# A minibinder on the surface of arsenate reductase

The binder covers a patch of a Pseudomonadota arsenate reductase formed by two helices and nearby loops, where nonpolar side chains lie among charged and polar ones.

Target sequence: MYILYGIKNCDSVKKARSWLDKHALAYQFHDFRVDGLDRELVQTFMIKGDWEVLLNKRSTSWRQLDDTQKTDLNAEKAAALLLANPTLVKRPVLDAGENFFIGFNAETYQTLL

Starting binder, 73 residues: SLFAQLTRREQRRVRRLLREILREAARLPHSEFYDYYRRILKQLPLSRRERRYIVSQLVRARSEDDERHRRQQ

The predicted pose of the binder on its target:
């Protein structure tokens, strides 16, 4: 069973859901605003995904961070930032079991077929 | 349970691997645990069920370690 994580109204999440629906791939949707982003879920993301990719530095949330929060990044600081600021998670995240995708890209999703 | 879904051979293998992973992680600075766990999971030839179990246990171990560190603060 796939799990797609994100925020329901996010454009990239909508594109990923449309792609999955089009190809009849079953998934559960996990909305960070409804279902949450707790410590264990952040830990799962950190273990399965590349934190440098997970941490969306192009987001408004990133730009609003204090400069001291942005310097000397490592996995520990990244995990703490994601836990405190769920909108920093690059959306969507697709946990497809053996594959873990960060962001929607139809080309990379093609490997699921 | 995830462990119960494994064969007996898989159960012995994941127990051995997890012990070795956690022992090695204990020798690392706290800040390196996530990068190490991610790297070792990519390198190991694990079945889907083995991977699910090991990931769940690494998350549990990390959560317990984080709780211990918060109490020491």
């Amino acid at each position: 069973m796939y799990i797609l994580y994100g925020i329901k109204n996010c454009d990239s999440v909508k594109k990923a859901r449309s792609w999955l629906d089009k190809h009849a791939l079953a998934y559960q949707f996990h909305d960070f605003r409804v279902d949450g982003l707790d410590r264990e879920l952040v830990q799962t993301f950190m273990i399965k995904g590349d934190w440098e990719v997970l941490l969306n530095k192009r987001s408004t949330s990133w730009r609003q961070l204090d400069d001291t929060q942005k310097t000397d990044l490592n996995a520990e600081k990244a995990a703490a930032l994601l836990l405190a600021n769920p909108t920093l998670v690059k959306r969507p995240v697709l946990d497809a079991g053996e594959n873990f995708f960060i962001g929607f890209n139809a080309e990379t999703y093609q490997t699921l077929l | 349970s995830l462990f119960a879904q494994l064969t007996r051979r898989e159960q012995r293998r994941v127990r051995r691997l997890l012990r070795e992973i956690l022992r090695e992680a204990a020798r690392l600075p706290h800040s390196e645990f996530y990068d190490y766990y991610r790297r070792i999971l990519k390198q190991l030839p694990l079945s889907r069920r083995e991977r699910r179990y090991i990931v769940s246990q690494l998350v549990r171990a990390r959560s317990e370690d984080d709780e211990r560190h918060r109490r020491q603060q």

The binder's second and third helices face the target's R39 to W51 stretch and its helix around E76. Every structure and binding outcome here comes from prediction, with no measurement behind it. Each design is compared with the baseline, the best design so far.

## R48→S

Binder R48, in helix 3, only grazes the target's E98. What happens with a small serine there?

The change is predicted to be neutral and is not kept. Serine hydrogen bonds to E98, apparently an even trade for arginine's glancing contact.

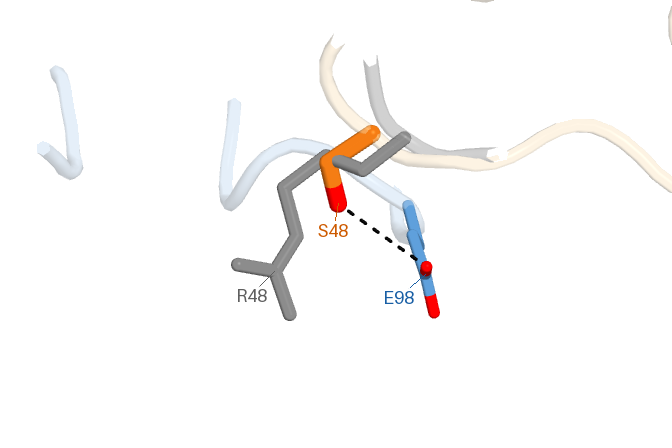
R48→S beside target E98, with the old side chain gray, the new one orange and the target blue. Each close-up shows one of several predicted models, with close polar atoms joined by dashes; a bond that most other predictions lack is treated as absent in the text.

## S63→N

In helix 3, binder S63 brushes target E40 and Q43. How does the longer asparagine fare?

It is computed to make no real difference, so the baseline stands. Asparagine hydrogen bonds to Q43, but binder R62 and D66 lose their contacts with that residue, and binder V59 leaves target T44. Gain and losses may cancel.

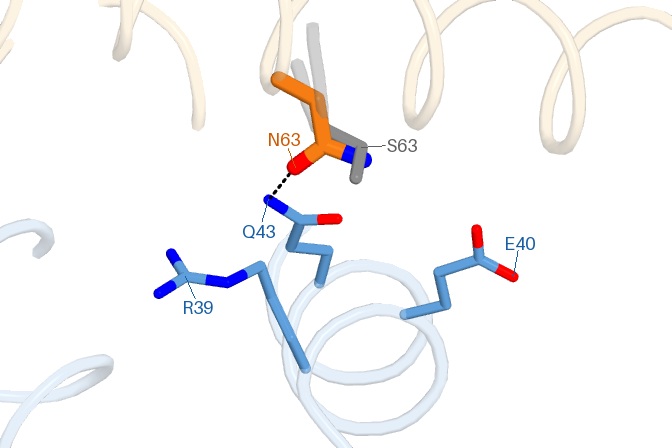
S63→N with target R39, E40 and Q43.

## R70→K

Binder R70, late in helix 3, lies near another positive residue, target R39. Does switching to lysine matter?

The prediction is neutral, and arginine stays. Lysine preserves the like-charge pairing, and a new salt bridge from binder D66 to R39 brings no evident advantage.

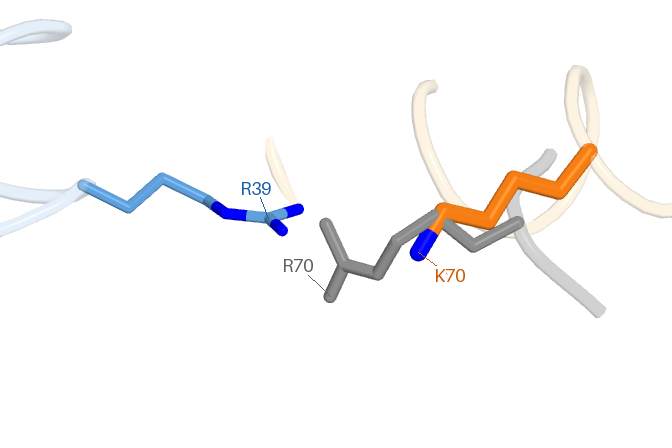
R70→K near target R39.

## V59→A

Binder V59, in helix 3, rests against target E40, Q43 and T44. What follows from trimming it to alanine?

Predicted stability is about the same, and valine is retained. Alanine still reaches Q43 and T44, which may suffice. Helix 2 also trades contacts: binder Y34 and R38 gain hydrogen bonds but lose some packing, and binder D35 loses its bond to target W51.

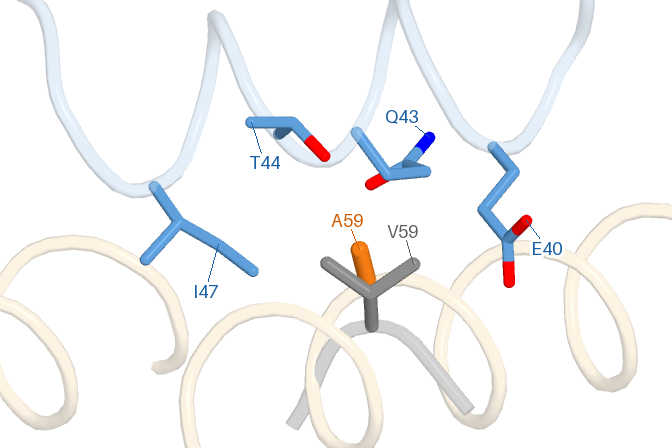
V59→A with target E40, Q43, T44 and I47.

## V55→I

Binder V55, in helix 3, leans on target K48. What does isoleucine's extra carbon do?

The change is computed to be neutral and is set aside. Isoleucine meets the same lysine, suggesting that valine already supplies the useful packing.

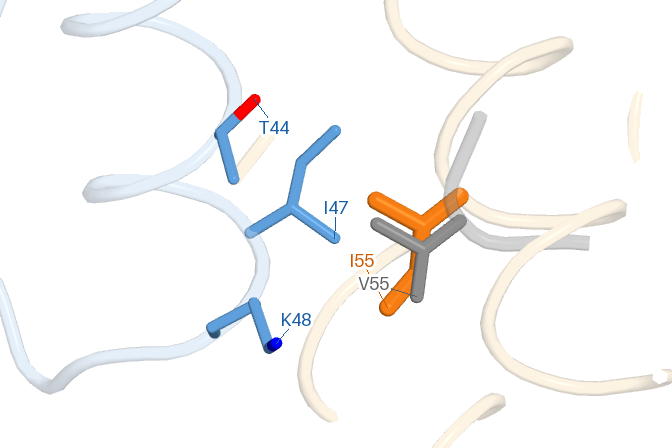
V55→I with target T44, I47 and K48.

## R38→H

From helix 2, binder R38 lies against target I47, G49 and D50 and hydrogen bonds to the G49 backbone. How does histidine compare?

Histidine is predicted to stabilize the complex, and this design becomes the baseline. H38 contacts G49 and hydrogen bonds to the backbones of both I47 and G49. A compact polar ring probably suits the exposed backbone at this helix end better than a long, flexible arginine.

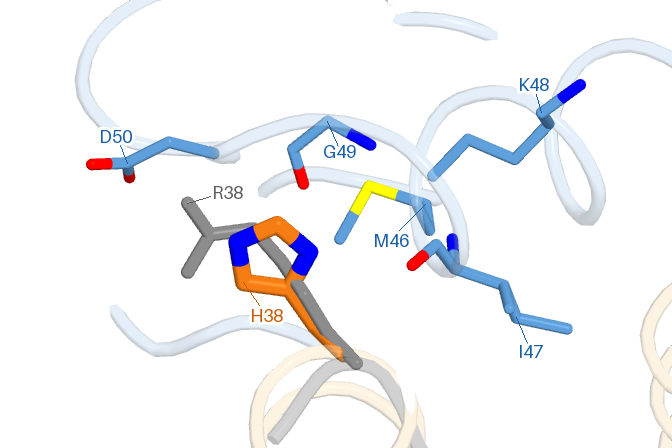
R38→H with target residues M46 through D50.

## R48→S with H38 present

In the new baseline, binder R48 packs against target E98. How does serine do in this setting?

Its predicted effect is neutral, leaving the baseline as it is. Serine also touches E98 and makes a backbone hydrogen bond with it, so a positive side chain seems dispensable here.

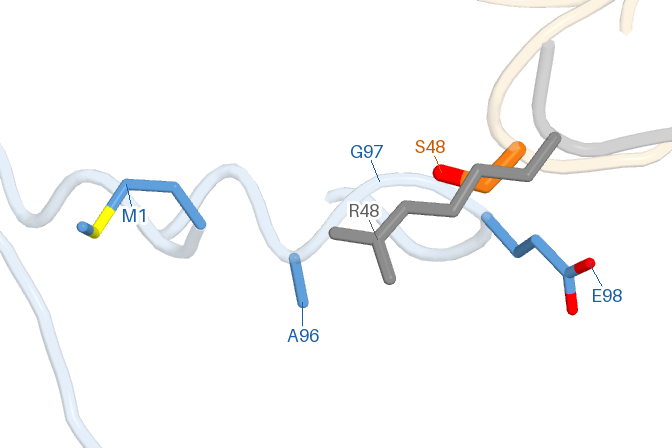
R48→S with target M1, A96, G97 and E98.

## D66→Q

Binder D66, in helix 3, hydrogen bonds to target Q43. What if uncharged glutamine takes its place?

The swap is computed to be neither favorable nor unfavorable and is not adopted. Glutamine also bonds to Q43, which may let it stand in for aspartate in this baseline.

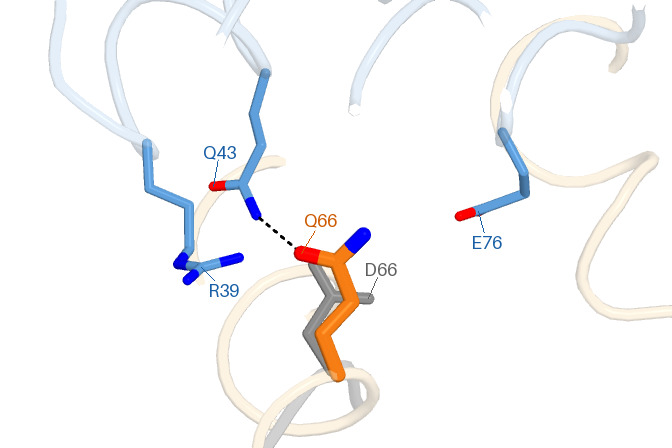
D66→Q with target R39, Q43 and E76.

## V55→W

Binder V55 still sits against target K48. What does tryptophan do there?

It is predicted to be strongly deleterious and is discarded. The binder can no longer be placed on the target with confidence, so its new contacts are unknown. Since isoleucine is tolerated, the likely problem is the bulk of the indole ring.

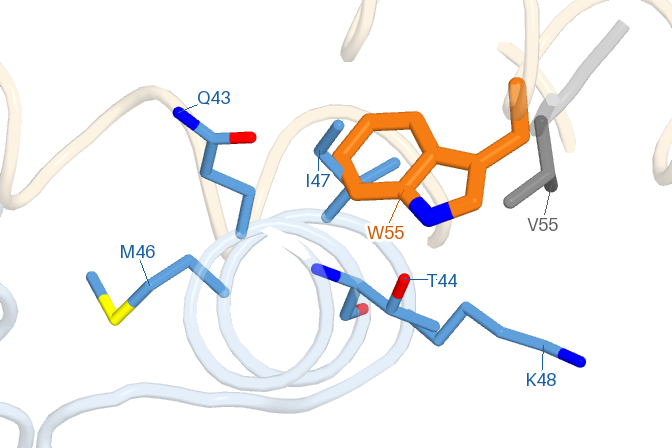
V55→W laid onto the earlier design's pose, with target Q43, T44, M46, I47 and K48.

## F33→K

Binder F33, in helix 2, has no consistent contact with the target. Does replacing it with lysine have any effect?

The change is predicted to be beneficial and joins H38 in the baseline. Lysine finds no regular partner on the target either, and binder R62 loses its salt bridge to target E76. The contacts do not explain the gain, though lysine may better suit the binder's own fold or surface.

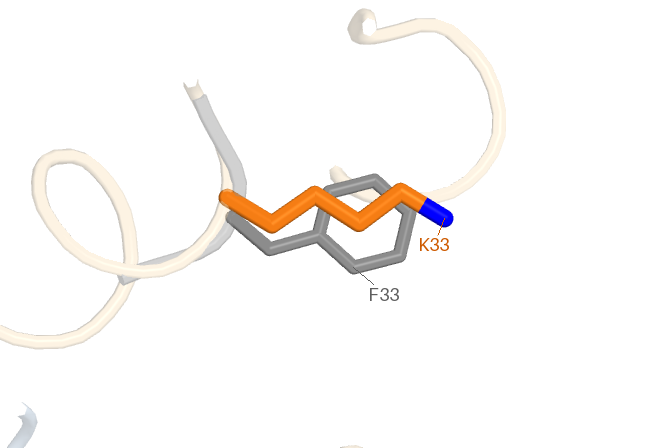
F33→K, with no target residue close enough to draw.

## R62→M

Binder R62, in helix 3, now rests on target Q43. How does nonpolar methionine perform?

The computed result is neutral, so arginine remains. Methionine only skims target Q43 and I47. Binder D66 exchanges its Q43 hydrogen bond for a salt bridge to target R39, perhaps offsetting the loss of binder H30's bond to target E76.

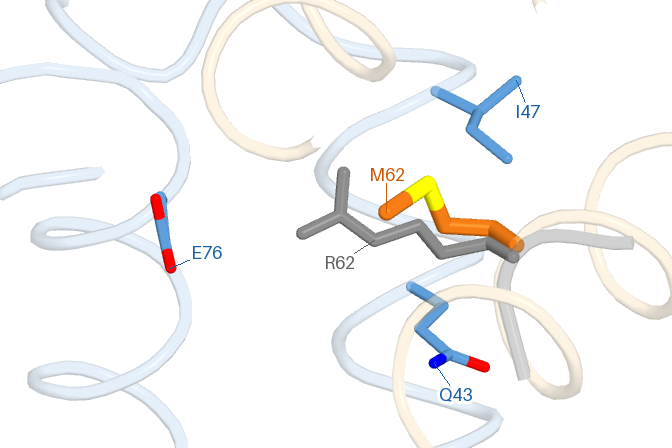
R62→M with target Q43, I47 and E76.

## L58→W

Binder L58, in helix 3, packs against target I47. What comes of enlarging it to tryptophan?

This is predicted to destabilize the complex greatly, and leucine stays. Tryptophan still meets I47, binder H38 and L41 gain packing on it, and L41 also reaches target K48. Those additions do not account for the loss; the large ring may strain the fit between the binder's helices.

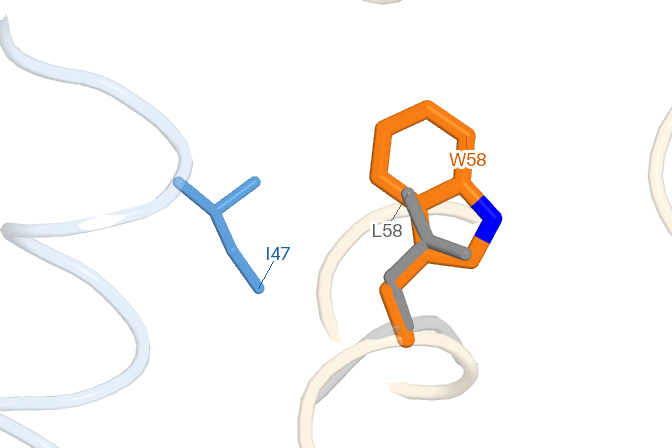
L58→W beside target I47.

## D66→Q with K33 present

Binder D66 continues to hydrogen bond to target Q43. What does glutamine do now?

This time it is computed to be highly unfavorable, and it is rejected. Glutamine keeps the Q43 bond, binder S63 also bonds to Q43, and binder R62 regains its salt bridge to target E76, none of which explains the drop. The two baselines differ only by F33→K, so tolerance at position 66 may depend on the rest of the binder.

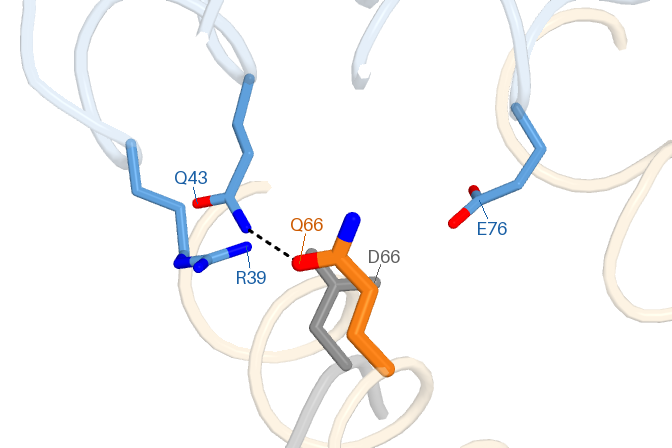
D66→Q among target R39, Q43 and E76.

## R48→S with H38 and K33 present

Binder R48 remains against target E98. How does this baseline respond to serine?

The change is predicted to be neutral and is not carried forward. Serine hydrogen bonds to E98, and binder S63 gains a bond to target Q43. Such bonds may add little because water can satisfy the same groups.

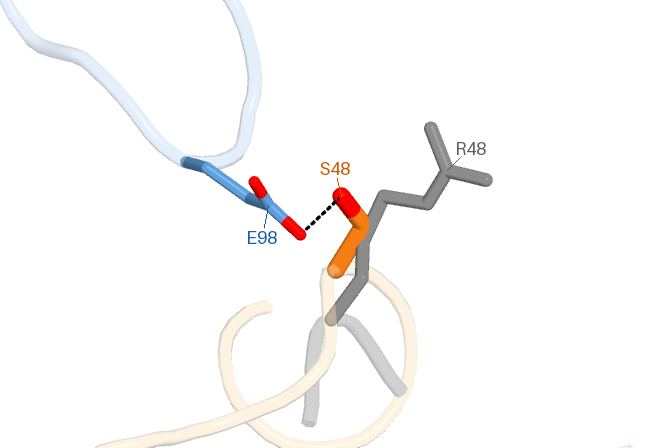
R48→S next to target E98.

## Y36→H

Binder Y36, in helix 2, makes no lasting contact with the target. What does histidine bring?

Computed stability hardly moves, and tyrosine is kept. Histidine likewise has no steady partner, consistent with a position that contributes little to the interface.

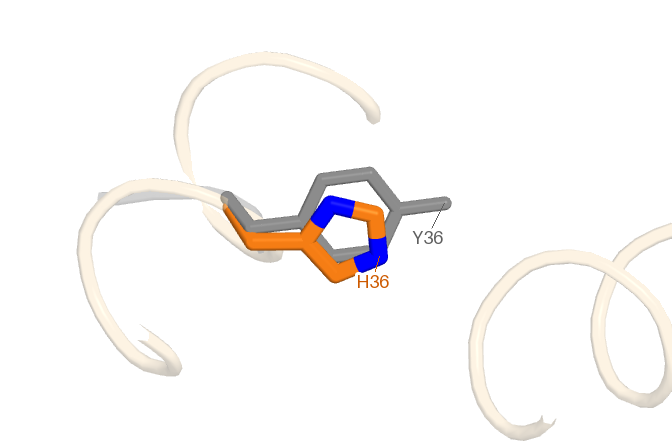
Y36→H, with no target residue near enough to show.

## V59→T

Binder V59 touches target E40, Q43 and T44. What happens with threonine, similar in shape but polar?

Threonine is predicted to destabilize the complex, so valine stays. The new side chain packs only on Q43. Because the smaller alanine is tolerated in the starting design, the cost plausibly comes from partly burying a hydroxyl rather than from lost bulk.

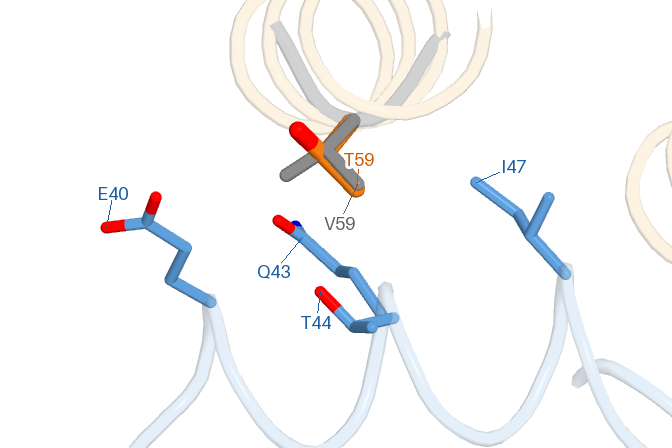
V59→T with target E40, Q43, T44 and I47.

## F33→K/R38→H

The best design overall carries F33→K/R38→H and is predicted to form a far more stable complex than the starting binder, with a confidently modelled interface.

Final sequence: SLFAQLTRREQRRVRRLLREILREAARLPHSEKYDYYHRILKQLPLSRRERRYIVSQLVRARSEDDERHRRQQ

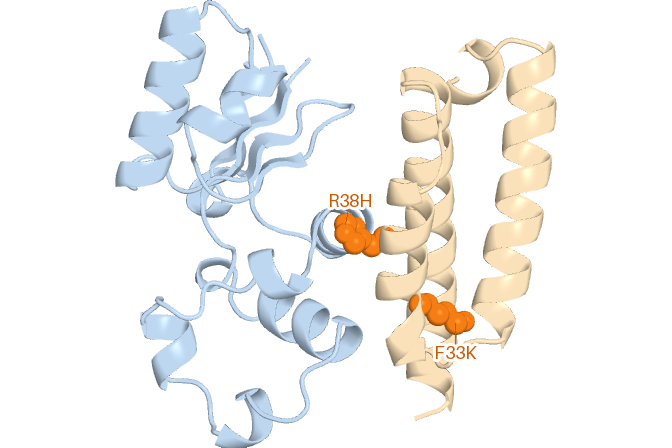
The whole final complex, with the target pale blue, the binder pale orange and the side chains of F33→K/R38→H as orange spheres.

## What this target wants from a binder

The predictions favor aromatic and aliphatic packing around target I47, supplied by binder Y34, Y37 and L58, with Y34 also covering target Q43, M46, A75 and A79. Beside this patch, they favor histidine over arginine at binder position 38, bonding to the target backbone at I47 and G49. Binder H30, D35 and D66 add hydrogen bonds to target E76, W51 and Q43, respectively. The roles of H30, Y34, D35 and Y37 rest on modelled contacts alone, since no design changes them.

On the binder's third helix, the predictions favor modest nonpolar side chains: valine or isoleucine at 55, leucine at 58, and valine or alanine at 59. Positions 48, 62, 63 and 70 tolerate the replacements tried, while position 33, away from the interface, prefers lysine to phenylalanine. The predictions argue against tryptophan at 55 or 58, threonine at 59, and glutamine at 66 once K33 is present, even where such a change adds contacts.